The target was a YlxR family protein from Mycoplasmopsis phocirhinis, possibly a single domain of it: MTKIERSSLVKRKCIITNQILEISNLIRFDYDKKNNQICLDLDKKLKGRGAYLLLNEQTWQQVLKTKALNRTFRTNVNRETYINIQHQLEEAKCLKKIE

The starting binder was a 126-residue nanobody: QVQLVESGGGSVQAGGSLRLSCAASGNTSRITALGWFRQAPGKEREGVAALNVFSRRTYYADSVKGRFTVSLDNAKNTVYLQMNSLKPEDTALYYCAARAGYYPVDGNPFGGYDYWGQGTQVTVSA

A model of the two together, with the target as the first chain:
């Protein structure tokens, strides 16, 4: 048997907790620098610069509080964009609705 | 794969009204914004009205504020553009567009649209 399981062998650092985890345990955000835009990359198929997060309610609040995507991607991500991403996470059932 | 089909275009005298419709189909679950753009002959395509699907916030070009209204029937994945008090300068090919997955980091409501309809003609005579 060949050892060619790409996703199970790849680890990344969580941008909030600094833990190094297999990417199957992380949520990926994709930054398309050419078009200066961001999305939630649930399938981990996009080719932009990635940021990885061990997602729970606490770590997401820290992303919002510290503007972690601004730091990670070295760009000014608008507050509305963070809120739109939050809604995507809620719609995907990755995050419970936040009041 | 998102398919967008516009309808409702036509000819009208200045001061009249038209309502455009755009039905979205296919993999619509990732649509984050729906918008209307227009292109007059010899001009660049411009944003007219946009709606953020999740927040329901609407955005308008200054030239149409107070005259045009964008709305969404989420159950039917159909976005509408109600155009009132039409002027000859509103004459253009009107496109429906969808943004899926990506958000502009600067929050530009007319940026980052991935899917486009074929357009519907609106002609406003004096």
């Amino acid at each position: 048997m060949t050892k060619i399981e790409r996703s199970s062998l790849v680890k990344r650092k969580c941008i909030i907790t600094n833990q190094i985890l297999e990417i199957s345990n992380l949520i990926r955000f994709d930054y398309d620098k050419k078009n200066n835009q961001i999305c939630l990359d649930l399938d981990k198929k996009l080719k932009g610069r990635g940021a990885y997060l061990l997602l729970n309610e606490q770590t997401w609040q820290q992303v919002l509080k510290t503007k972690a995507l601004n730091r990670t991607f070295r760009t000014n991500v608008n507050r509305e964009t963070y809120i739109n991403i939050q809604h995507q996470l809620e719609e995907a059932k990755c995050l419970k609705k936040i009041e | 794969q998102v398919q967008l089909v516009e309808s409702g275009g036509g000819s009208v005298q200045a001061g009249g009204s038209l309502r455009l419709s755009c039905a979205a189909s296919g993999n619509t679950s990732r649509i984050t914004a729906l918008g209307w753009f227009r292109q007059a002959p010899g001009k660049e395509r411009e944003g007219v009205a946009a709606l953020n699907v999740f927040s329901r916030r609407t955005y308008y070009a200054d030239s149409v504020k107070g005259r045009f209204t964008v709305s969404l029937d989420n159950a039917k994945n159909t976005v509408y553009l109600q155009m009132n008090s039409l002027k000859p300068e509103d004459t253009a090919l009107y496109y429906c567009a969808a943004r899926a997955g990506y958000y502009p980091v600067d929050g530009n409501p007319f940026g980052g649209y991935d899917y486009w309809g074929q357009g519907t003609q609106v002609t406003v005579s004096a």

The site combined a helical face of the target, from E80 to E91, with strand residues including D30 and N36 to L40, and nearby loops. From the binder's CDR2, N52, F54 and Y59 met the helix. In CDR3, Y102 lay against the strands, while Y103, P104 and V105 made hydrogen bonds through their backbones. Residues are numbered sequentially along each chain, not by an antibody scheme. All structures and binding effects here were computed, not measured.

## Design 1: F54L

Predicted affinity after F54L was about unchanged, so the starting nanobody remained the running best. Phenylalanine had packed against the target's H87, Q88 and E91, whereas leucine reached only H87. The ring's extra reach apparently added little.

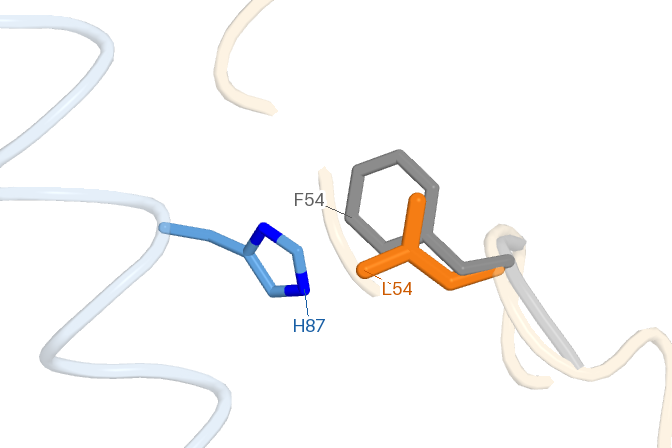
F54L beside target H87, with the old binder laid onto the new pose (old side chain gray, new one orange, target residues blue). Throughout, dashed lines are the polar contacts of just the one model drawn; the description keeps to bonds found in a majority of the models.

## Design 2: G107H

Where G107H was made, predicted affinity fell steeply. This CDR3 glycine had only grazed the target's N78 and T81, and with histidine the binder could not be placed confidently. A side chain may crowd the spot or restrict the loop's bend.

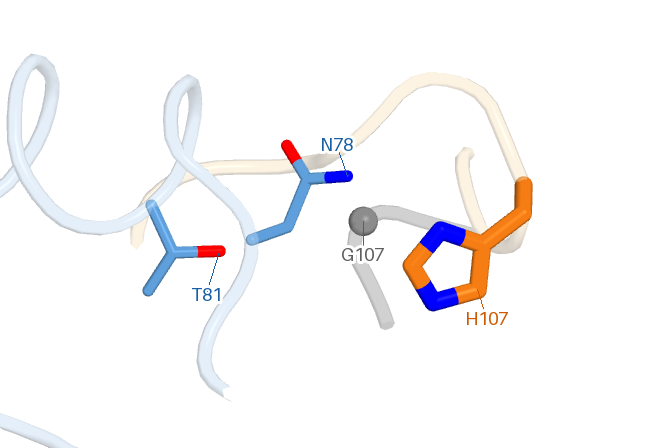
G107H near target N78 and T81, laid onto the earlier design's pose.

## Design 3: V105R

V105R came with a predicted loss of affinity. Valine had nestled among the target's Y31, N36, Q37, I38 and V77, its backbone hydrogen-bonded to N36 and N78. Arginine left the pose uncertain, probably being too long and charged for that niche.

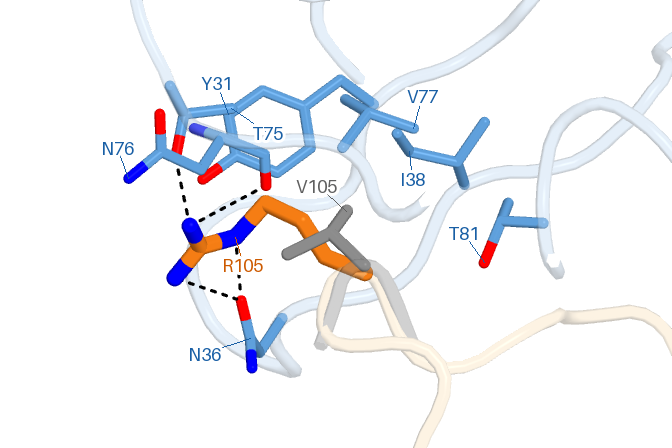
V105R with target Y31, N36, I38, T75, N76, V77 and T81.

## Design 4: G107S

The computed effect of G107S was strongly unfavorable for binding. Even a small serine, replacing glycine's faint contact with target N78 and T81, gave no reliable pose. That suggested a need for glycine's flexibility or its complete lack of a side chain.

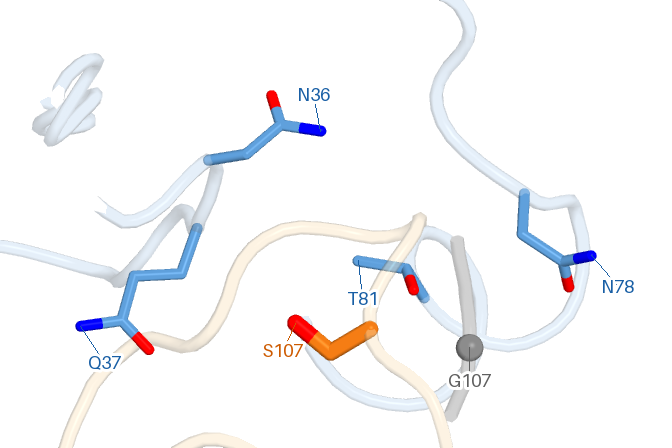
G107S near target N36, Q37, N78 and T81, laid onto the earlier design's pose.

## Design 5: R30W

Predicted affinity after R30W was greatly reduced. The CDR1 arginine had only brushed the target's L40 and Q88, yet tryptophan left no dependable pose. Such light contacts did not explain so large a loss.

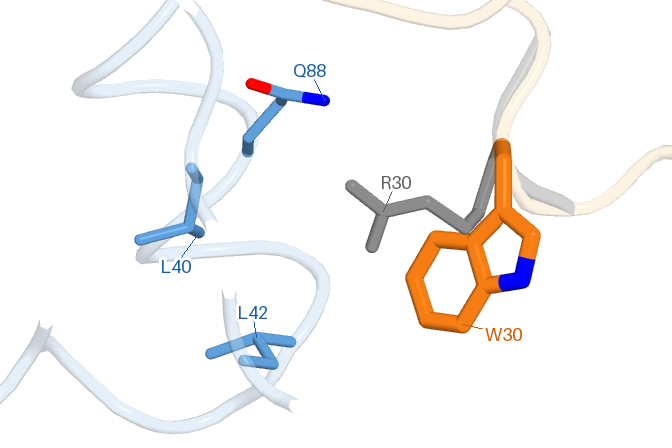
R30W near target L40, L42 and Q88, laid onto the earlier design's pose.

## Design 6: N52Y

With N52Y, predicted affinity climbed sharply, making this the running best. Asparagine's hydrogen bond to target N84 gave way to tyrosine packing against the same residue, and the binder's Y103 gained a hydrogen bond to target Q88. A broad ring may cover the helix better and help seat CDR3.

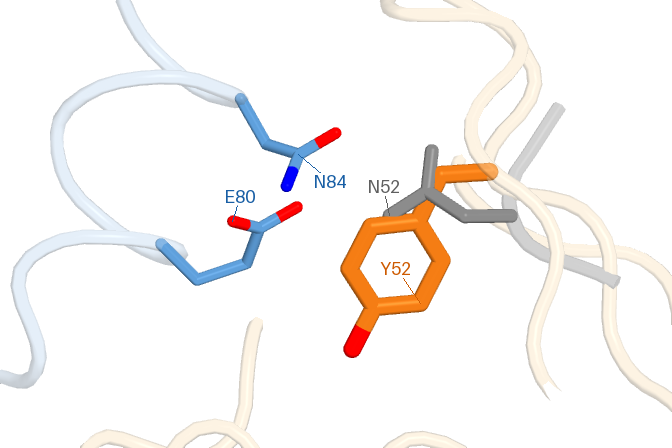
N52Y beside target E80 and N84.

## Design 7: G107Y

G107Y, made on the N52Y binder, brought a large predicted loss of affinity. Glycine had skimmed target N78 and T81, and tyrosine could not be modelled in a convincing complex. As with histidine and serine, simply having a side chain seemed to be the problem.

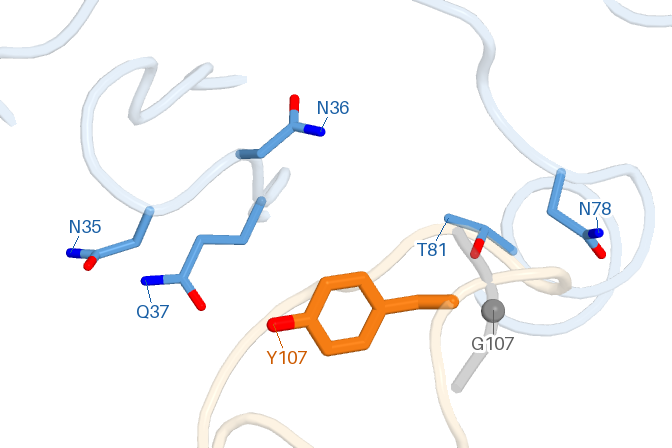
G107Y near target N35, N36, Q37, N78 and T81, laid onto the earlier design's pose.

## Design 8: V105A

V105A was computed to favor binding and joined N52Y in the running best. Alanine gave up valine's packing on target Q37, I38 and V77, but still touched N36 and kept the backbone hydrogen bonds to N36 and N78. Those bonds may form more comfortably with a small side chain, which would also fit the arginine result.

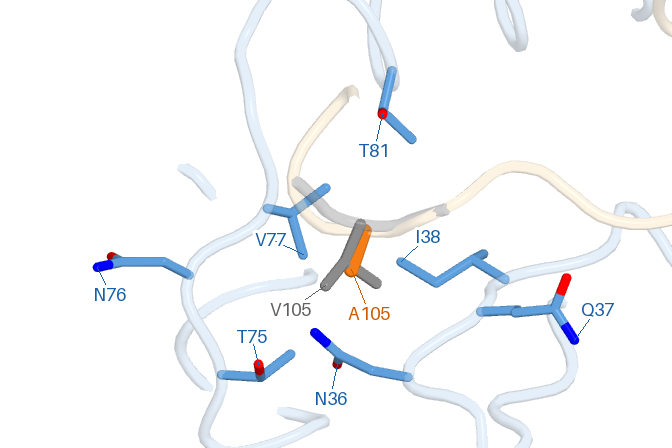
V105A with target N36, Q37, I38, T75, N76, V77 and T81.

## Design 9: R57Y

Affinity after R57Y was predicted to be lower. The CDR2 arginine had formed a salt bridge with target E80, while tyrosine made only glancing contact with E80 and I83. Losing the charge pair was the likely cost.

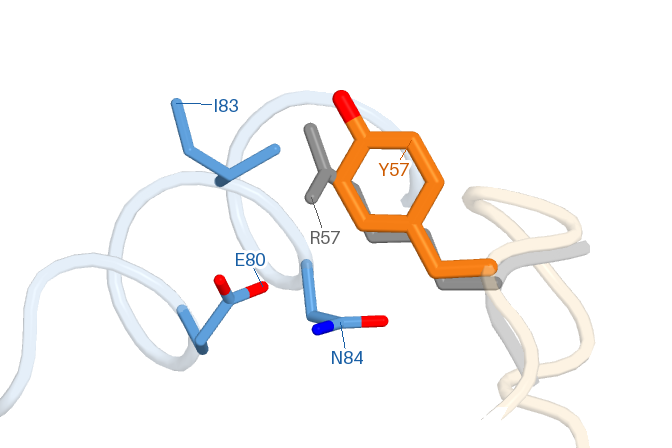
R57Y beside target E80, I83 and N84.

## Design 10: Y52D

Where Y52D was made, modelled affinity dropped. Aspartate still packed on target N84 and added a hydrogen bond to it, but brought a negative charge close to target E80. Repulsion and the missing ring probably outweighed the new bond.

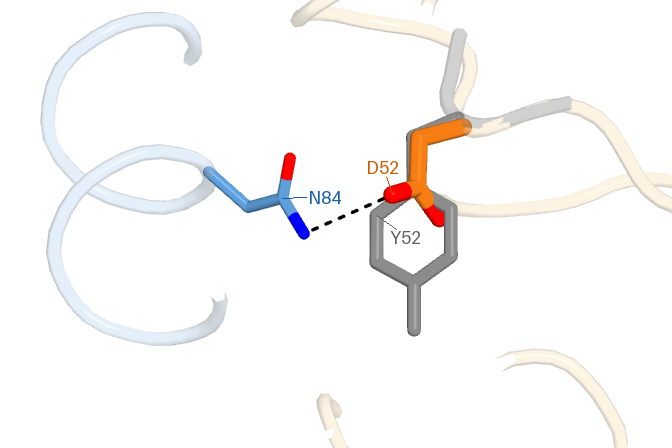
Y52D beside target N84.

## Design 11: P104K

P104K registered as a predicted loss of affinity. Lysine kept proline's backbone hydrogen bond to target T81 and added a bond to the backbone of N35, while the binder's A105 picked up contacts with I38 and T81. However, the binder's Y102 lost its hydrogen bond to target D30 and its packing on D32. Proline's rigidity may have held that tyrosine in place.

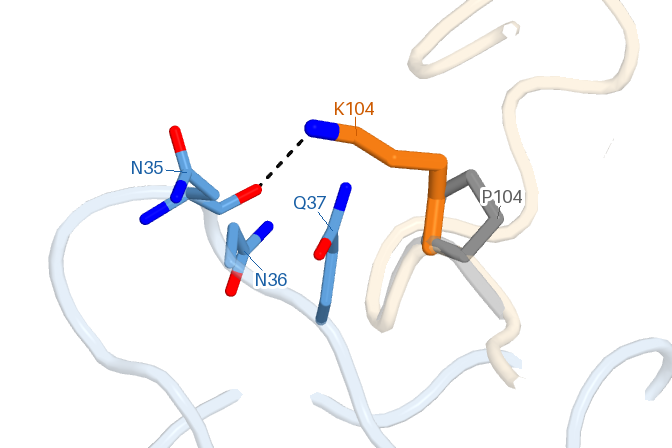
P104K with target N35, N36 and Q37.

## Design 12: D106S

The predicted effect of D106S was very unfavorable for binding. Aspartate had made only slight contact with target N36, N76 and N78. Serine made no consistent contact, and the binder adopted a different pose. The lost contacts seemed too weak to account for this, so aspartate may help shape CDR3.

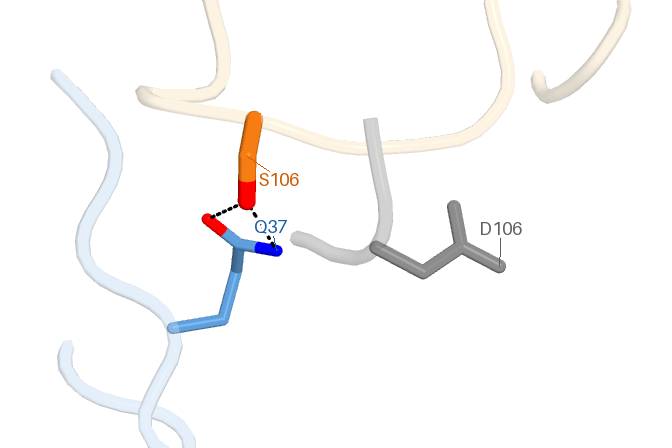
D106S near target Q37, with the old binder laid onto the new pose.

## Design 13: T32V

Predicted affinity after T32V improved, and the change was carried into the running best. Both residues at this CDR1 position scarcely touched target Q88. Elsewhere, the binder's R99 gained a hydrogen bond to target Q37, and Y102 gained packing on D30. Replacing a hydroxyl with a methyl may have helped indirectly by settling CDR3.

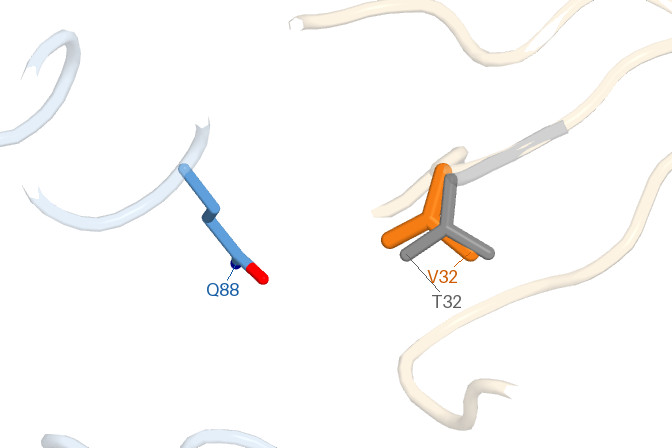
T32V near target Q88.

## Design 14: P104L

With P104L, computed affinity declined. The pose changed, and this residue's backbone bonded to target Q88 instead of T81. Like the lysine result, this suggested that proline's ring keeps CDR3 in a shape that suits the site.

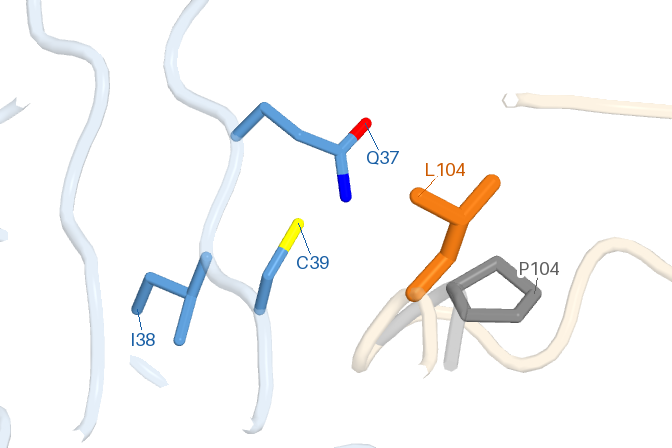
P104L near target Q37, I38 and C39, with the old binder laid onto the new pose.

## Design 15: F54Y

F54Y made little difference to predicted affinity and was not kept. Tyrosine packed on target H87, Q88 and E91 just as phenylalanine had, with no apparent benefit from its hydroxyl.

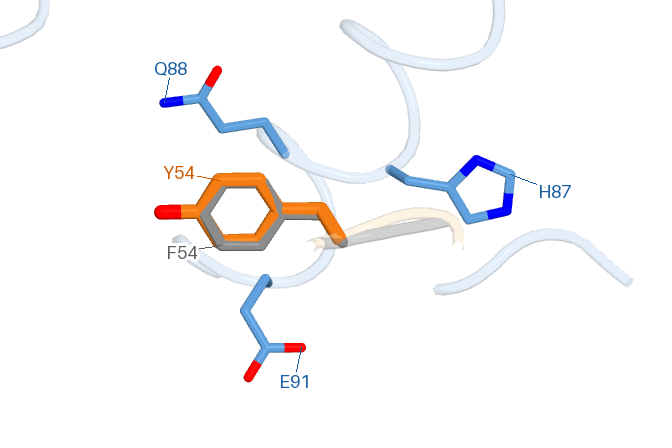
F54Y against target H87, Q88 and E91.

## Design 16: G101V

The modelled effect of G101V on binding was roughly neutral, so glycine stayed. It had lightly touched target I38, C39 and L40, and valine packed on C39. Unlike position 107, this CDR3 position seemed to have room for a side chain.

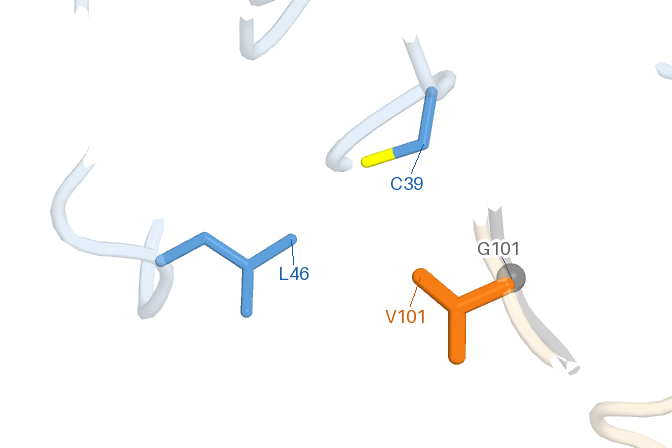
G101V with target C39 and L46.

## Design 17: Y52P

Predicted affinity after Y52P was reduced. Proline hardly reached target N84, where tyrosine had packed, and the binder's R99 lost its hydrogen bond to target Q37. Along with the asparagine and aspartate results, this pointed to the value of a large ring here.

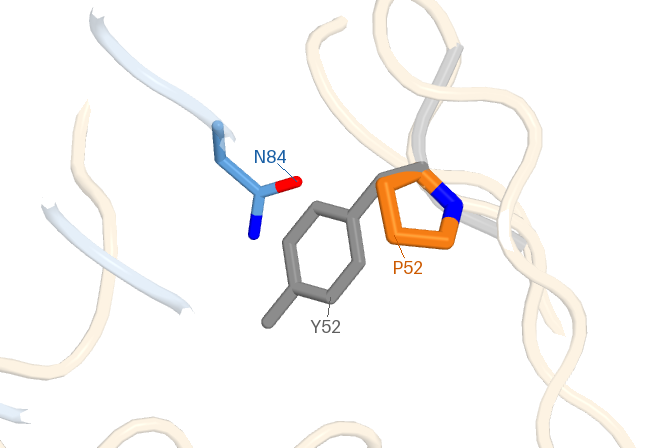
Y52P near target N84.

## What the predictions favor

The best design overall carried T32V+N52Y+V105A, had a confidently modelled interface, and was predicted to bind far better than the start: QVQLVESGGGSVQAGGSLRLSCAASGNTSRIVALGWFRQAPGKEREGVAALYVFSRRTYYADSVKGRFTVSLDNAKNTVYLQMNSLKPEDTALYYCAARAGYYPADGNPFGGYDYWGQGTQVTVSA

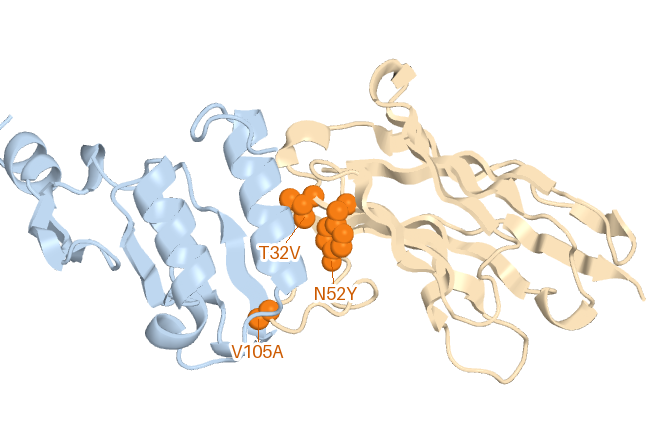
The whole final complex, with the target pale blue, the binder pale orange and side chains that differ from the start as orange spheres.

Along the target's helix, the predictions favored an aromatic ring at binder position 52 to cover N84, and a positive charge at 57 to pair with E80. The binder's S55 and Y59 added hydrogen bonds to N84 and E80, respectively. Position 54, against H87, accepted phenylalanine, leucine or tyrosine about equally.

CDR3 carried the rest of the interface. Its Y102 spread over the target's strands and bonded to D30, Y103 linked I38 to the helix, and R99 bonded to Q37, although none of these three was varied. The predictions favored rigid proline at 104, small alanine at 105 with its backbone bonded to target N36 and N78, aspartate at 106 and glycine at 107. In CDR1, valine was preferred to threonine at 32.

The things to avoid were a negative charge near target E80, a long charged residue at binder position 105, tryptophan in place of R30, and any side chain tried at 107. Positions 30, 106 and 107 had little direct contact with the target, yet changing them caused the largest predicted losses.